# Mutations in a nanobody against a Paenibacillus acetyltransferase

The target is an acetyltransferase from Paenibacillus.

Target sequence: MIRTFVQKDLQYVIEAHIRIYRNEYNYDHSFAEFITHAVNSFGIKGNHSREMLWIVELDHTASGSIGLTQVNENTAQLRWFLIEPEARGAGWGVKLIEQAILFAKEKDYTSGDPVDQ

Starting nanobody, numbered sequentially along the chain: QVQLVESGGGSVQAGGSLRLSCAASGNTLSVLGLGWFRQGPGKEREGVASILPFLRSTYYTDSVKGRFTISQDNAKNTIYLQMNSLKPEDTAMYFCAGSQVVPVNDRLFLPPDYWGRGTQVTVSS

The predicted pose of the binder on its target:
């Protein structure tokens, strides 16, 4: 299922990104510092009525994420997209992105909606 | 890291067609946006077309709408740019680009995180 985050999920997102990027691409500790700062700043200083983090939870286990963060009053961005290897291939990535885009529309991030197809 | 490799460039007469390909490898599941940029002689690099691979949502710069079509393989590791009704002003080095962070606006992402080496397209009159 997809749910909005709780505070403990911040550490899941940080640790999952560090682990996946290290295991698959041998990223160094400067990436770890960057992701830790960015996610914690969202959790502590973010306006969660206009920014959000979603978690894929399977069998009571966090198994993926996406964030939407504010760039300015009218612009938001998608970030922190991750699906655990064992959860891949089941459409969770599409569902996460669709959820985040729906939230962006509901919060009126206008003039540049990426769903113009 | 994500590696992007373009192919399909070449020379063509005005009014002709070309199809560019971009093969992505590496941590491609972290890539939220893929697209094409171009740089003409003496000009700055500009966005041409983009796609959100998971949603197949597309965006085009105005000068190519109706002539160019971005698409992707069902396996999501390759995108294409079908270029029809080519004009001399389409002459440029074409670059595949990718990003882990995308705006939700209907804009080409800037700046991309990953770049290919480029493929030359030359349109003669």
């Amino acid at each position: 299922m997809i749910r909005t985050f709780v505070q403990k999920d911040l550490q899941y997102v940080i640790e999952a990104h560090i682990r996946i990027y290290r295991n698959e691409y041998n990223y160094d500790h400067s990436f770890a510092e960057f992701i830790t700062h960015a996610v914690n700043s969202f959790g502590i200083k973010g306006n969660h009525s206009r920014e959000m983090l979603w978690i894929v939870e399977l069998d009571h286990t966090a198994s993926g994420s996406i964030g939407l963060t504010q760039v300015n009053e009218n612009t938001a961005q998608l970030r922190w997209f991750l699906i655990e290897p064992e959860a891949r291939g089941a459409g969770w990535g599409v569902k996460l992105i669709e959820q985040a885009i729906l939230f962006a529309k509901e919060k009126d991030y206008t003039s540049g909606d990426p769903v113009d197809q | 890291q994500v590696q992007l490799v373009e192919s399909g460039g070449g020379s063509v007469q005005a009014g002709g067609s070309l199809r560019l390909s971009c093969a992505a490898s590496g941590n491609t599941l972290s890539v939220l946006g893929l697209g094409w940029f171009r740089q003409g002689p003496g000009k700055e690099r500009e966005g041409v077309a983009s796609i959100l691979p998971f949603l197949r949502s597309t965006y085009y710069t105005d000068s190519v709408k109706g002539r160019f079509t971005i698409s992707q393989d069902n396996a999501k590791n390759t995108i294409y740019l079908q270029m029809n009704s080519l004009k001399p002003e389409d002459t440029a080095m074409y670059f595949c680009a990718g990003s882990q962070v995308v705006p939700v606006n209907d804009r080409l992402f800037l700046p991309p995180d990953y770049w290919g080496r480029g493929t030359q397209v030359t349109v003669s009159s």

All structures and binding effects described here are computational predictions rather than experimental measurements.

## Asn105 to Gly

When binder Asn105 in CDR3 becomes Gly, the predicted affinity falls sharply. The asparagine lies against target Thr75 and hydrogen-bonds to it, while its backbone bonds to that of target Gly112. The variant has no reliably modelled binding position. Glycine probably both removes the side-chain contact and loosens the loop. The starting design remains the parent.

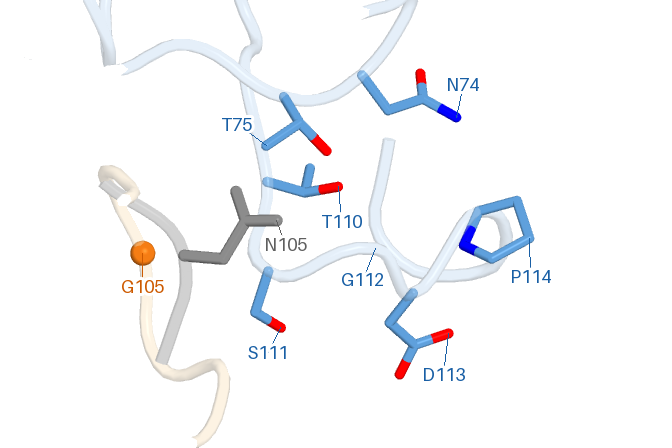
Asn105 to Gly, with the old side chain gray, the new residue orange and target residues, including Thr75 and Gly112, blue. Each close-up shows one of several predicted models, with close polar atoms joined by dashes; a bond that most other predictions lack is treated as absent in the text.

## Asn27 to Met and Val102 to Trp

Binding after Asn27 to Met in CDR1 and Val102 to Trp in CDR3 is predicted to be stronger, and this variant becomes the parent. Met27 still rests against target Tyr25, although the backbone hydrogen bond there disappears. Trp102 keeps both the backbone pairing and the packing with Leu78, in a target strand, and offers a larger nonpolar surface. Binder Phe54 also gains contact with target Gly93. Better hydrophobic packing may account for the gain, but neither mutation can be credited separately.

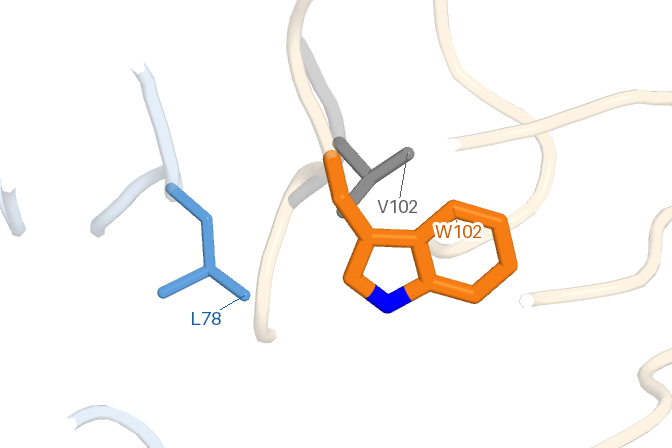
Val102 to Trp beside target Leu78.

## Leu32 to Phe

With Leu32 to Phe in CDR1, the binder is predicted to rank far below the parent. The leucine sits among target Leu78, Phe81 and Ile97, whereas the variant cannot be placed with confidence. Phenylalanine is also hydrophobic, so the likely difficulty is fitting its larger, rigid ring into this cluster.

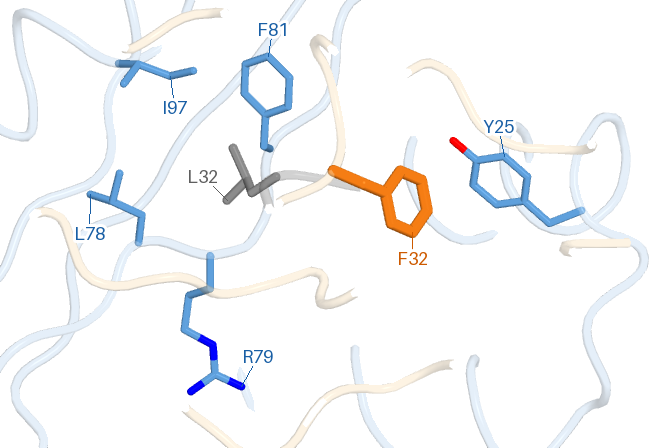
Leu32 to Phe, overlaid on the parent's pose, with target Leu78, Phe81 and Ile97.

## Leu52 to Phe and Ser57 to Thr

The variant combining Leu52 to Phe and Ser57 to Thr in CDR2 loses much of the parent's computed binding strength. Leu52 only grazes target Ile97 and Ile101, and Ser57 makes no consistent contact, yet no convincing complex emerges. These sparse contacts do not explain the loss, and either mutation could be responsible.

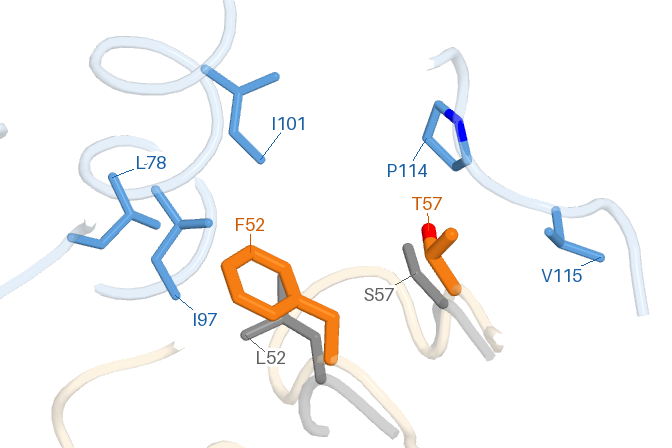
Leu52 to Phe and Ser57 to Thr, overlaid on the parent's pose, with target Ile97 and Ile101.

## Phe54 to Ser and Leu55 to Ser

Under Phe54 to Ser and Leu55 to Ser in CDR2, the modelled affinity drops steeply. In the parent, Phe54 covers target Phe81 and the helical residues Gly93, Val94 and Ile97, while Leu55 meets Ile97 and Glu98 on the same helix. The variant's placement is uncertain, presumably because small polar serines cannot cover this largely nonpolar surface.

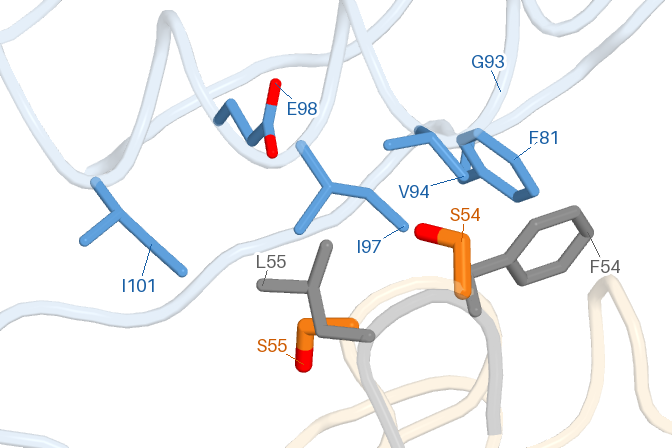
Phe54 to Ser and Leu55 to Ser, superposed on the parent, with target Phe81, Val94, Ile97 and Glu98.

## Leu29 to Asp

Binding after Leu29 to Asp in CDR1 is expected to be much weaker. The leucine lies against Arg88 in a target loop. Aspartate could in principle form a salt bridge there, but no dependable bound arrangement is found. Its short, charged side chain may give up packing without reaching a suitable pairing geometry.

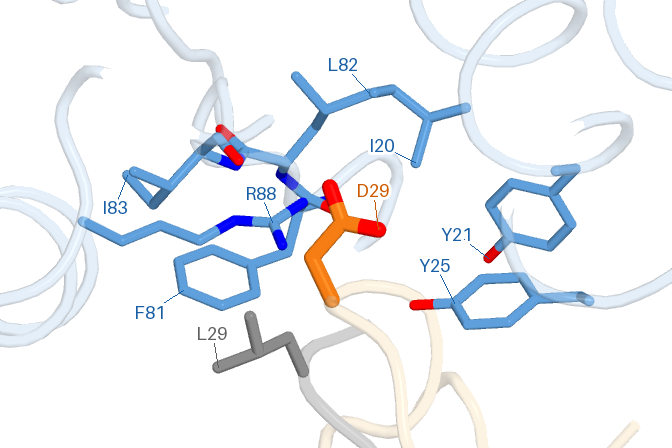
Leu29 to Asp, superposed on the parent, with target Tyr25 and Arg88.

## Ser30 to Lys and Pro103 to Arg

With Ser30 to Lys in CDR1 and Pro103 to Arg in CDR3, the predictions put the binder well below the parent. Ser30 nestles against target Tyr21 and Tyr25 and hydrogen-bonds to the latter, while Pro103 just brushes target Ala76 and Gln77. The variant lacks a well-defined complex. Lysine may crowd the tyrosines, or losing proline may relax the segment that pairs with the target strand; the two effects are not separated.

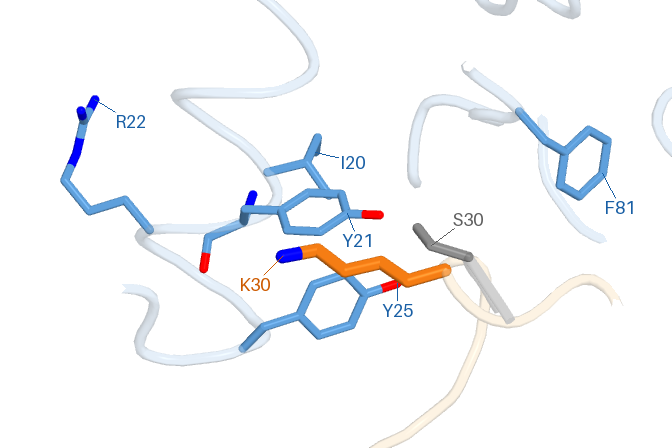
Ser30 to Lys, overlaid on the parent's pose, with target Tyr21 and Tyr25.

## Met27 to Ala and Trp102 to Glu

The variant carrying Met27 to Ala and Trp102 to Glu makes a far weaker predicted interaction than the parent. Binder Met27 contacts target Tyr25 and binder Trp102 contacts target Leu78, but their replacements cannot be reliably located. Alanine offers less packing surface, and glutamate would bring a charge beside a hydrophobic side chain. Either could explain the loss.

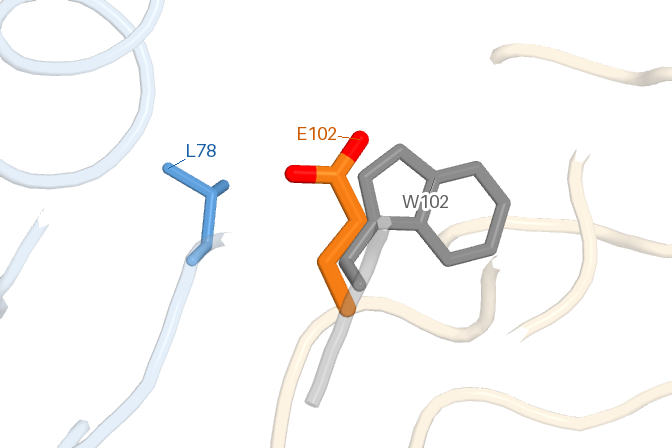
Trp102 to Glu, superposed on the parent, with target Leu78.

## Leu32 to Ile

Under Leu32 to Ile in CDR1, the computed affinity moves downward. Isoleucine retains the contacts with target Leu78, Phe81 and Ile97. Elsewhere, binder Tyr114 gains packing with target Tyr25, while binder Ser30 loses it with target Tyr21. Branching closer to the backbone may shift the loop. Together with the larger loss for phenylalanine, this suggests that both size and shape matter here.

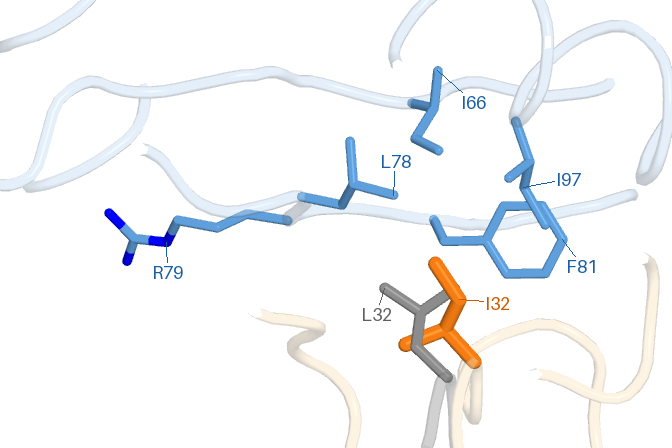
Leu32 to Ile with target Leu78, Phe81 and Ile97.

## Phe54 to Gly

Predicted binding after Phe54 to Gly in CDR2 is far weaker. The mutation removes the ring that spans target Phe81, Gly93, Val94 and Ile97, and leaves the binding position unresolved. Binder Leu55 is intact, so changing position 54 alone is enough for a large loss, probably through lost packing and perhaps added flexibility.

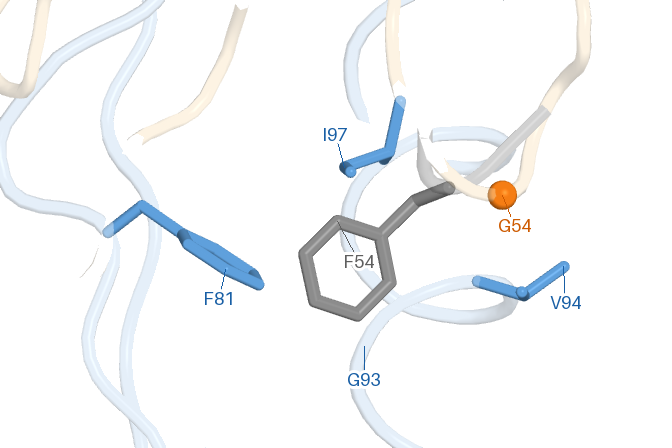
Phe54 to Gly, overlaid on the parent's pose, with target Phe81, Gly93, Val94 and Ile97.

## Val104 to Glu

With Val104 to Glu in CDR3, the binder is expected to rank far beneath the parent. The valine pairs its backbone with target Ala76 and tucks its side chain among target Ala76, Leu78 and Ala104. No credible complex is obtained with glutamate, which would probably have to shed water in a site offering no compensating charge.

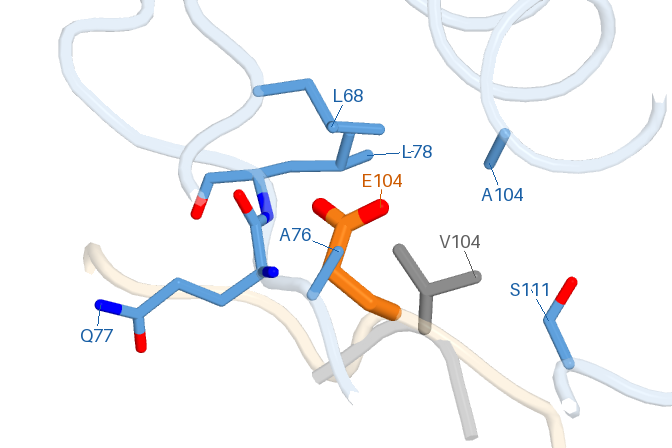
Val104 to Glu, superposed on the parent, with target Ala76, Leu78 and Ala104.

## Leu29 to Ile

The modelled interaction of the Leu29 to Ile variant loses a great deal of strength against the parent. Binder Leu29 leans on target Arg88, whereas its isomer yields no trustworthy placement. Hydrophobicity alone therefore seems insufficient, and branching next to the backbone may not suit this part of CDR1.

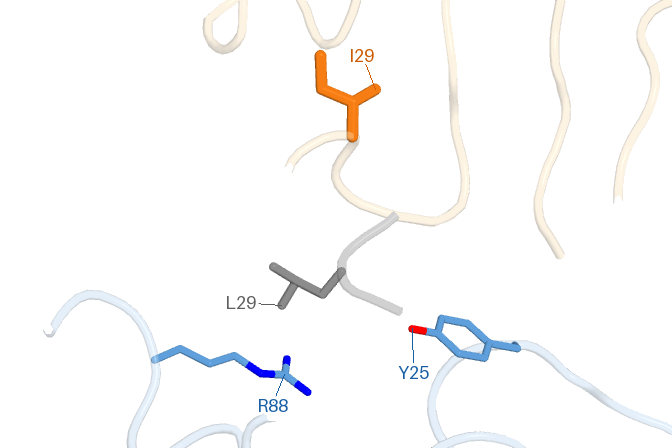
Leu29 to Ile, overlaid on the parent's pose, with target Tyr25 and Arg88.

## Arg107 to Tyr

Under Arg107 to Tyr in CDR3, the predicted affinity declines sharply. The arginine hydrogen-bonds to the backbone of Gly112 and Asp113 in a target loop, and the variant's binding position is uncertain. Tyrosine probably cannot replace a flexible, positively charged side chain that donates hydrogen bonds in several directions.

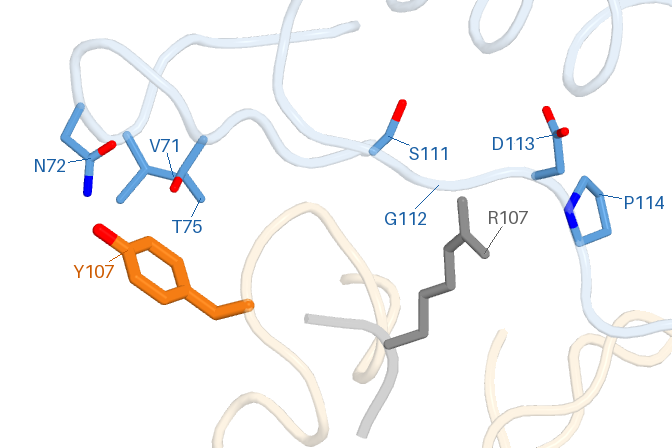
Arg107 to Tyr, superposed on the parent, with target Gly112 and Asp113.

## Leu29 to His

Binding after Leu29 to His in CDR1 is computed to be stronger, and this variant becomes the parent. Histidine preserves the packing against target Arg88 and adds a hydrogen bond to it. Elsewhere, binder Arg107 gains a salt bridge with target Asp113. A neutral imidazole can both lie against arginine and accept a hydrogen bond, which may explain why it outperforms leucine where aspartate and isoleucine do not.

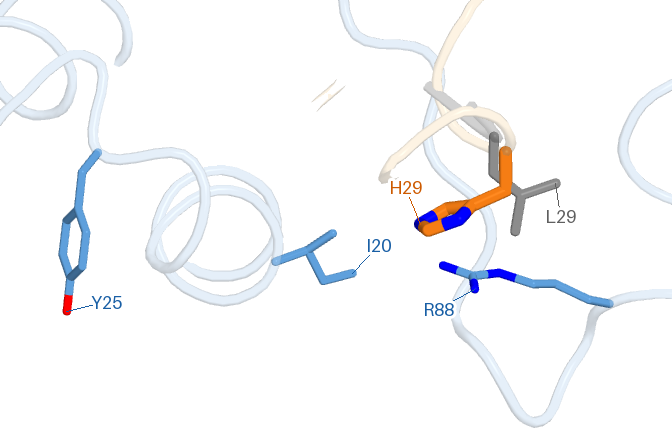
Leu29 to His with target Ile20, Tyr25 and Arg88.

## Leu55 to Arg

With Leu55 to Arg in CDR2, the binder is predicted to fall far below the new parent, which is retained. The leucine lies along target Val94, Ile97 and Glu98. Arginine keeps Ile97 and reaches target Ile101, but loses Val94 and Glu98 and forms no salt bridge with the glutamate. This helix face appears to favor compact nonpolar packing despite its acidic residue.

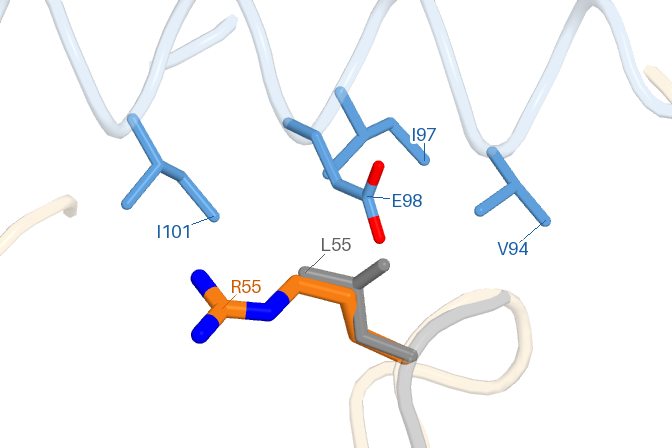
Leu55 to Arg with target Val94, Ile97, Glu98 and Ile101.

## The final design and the target's preferences

The best design carries Asn27 to Met, Leu29 to His and Val102 to Trp. Its predicted binding is far better than that of the starting nanobody, and its interface is modelled with moderate confidence.

Final sequence: QVQLVESGGGSVQAGGSLRLSCAASGMTHSVLGLGWFRQGPGKEREGVASILPFLRSTYYTDSVKGRFTISQDNAKNTIYLQMNSLKPEDTAMYFCAGSQVWPVNDRLFLPPDYWGRGTQVTVSS

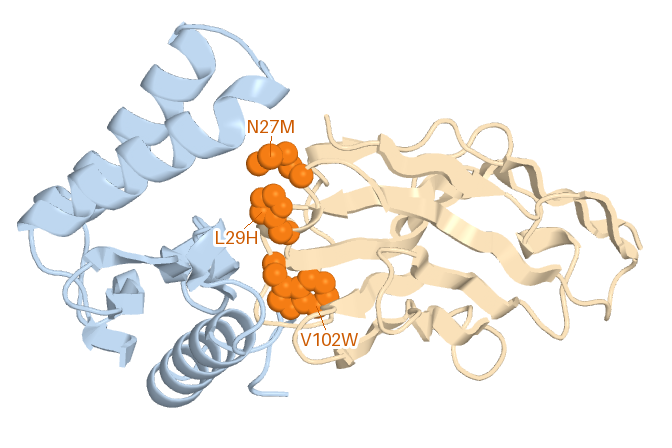
The final complex, with the target pale blue, the binder pale orange and the side chains that differ from the start shown as orange spheres.

The predictions favor a hydrophobic core with closely matched shapes. Binder position 32 prefers leucine against target Leu78, Phe81 and Ile97, while an aromatic ring at 54 and leucine at 55 cover the helix around target Ile97. In CDR3, Trp102 and Val104 combine nonpolar packing with backbone bonds to target Leu78 and Ala76, although the gain with tryptophan is seen only alongside binder Met27.

Around this core, the predictions favor specific polar partners: binder His29 with target Arg88, binder Asn105 with target Thr75, and binder Arg107 with target Asp113. Binder Ser30 and Gln100 meet target Tyr21, but neither is tested alone.

The changes to avoid, on these predictions, are glycine at binder positions 54 and 105, extra bulk at 32, isoleucine at 29 or 32, tyrosine at 107, and charge within the nonpolar contacts. An opposite charge nearby on the target is not enough to justify a charged side chain, as aspartate at 29 and arginine at 55 both suggest.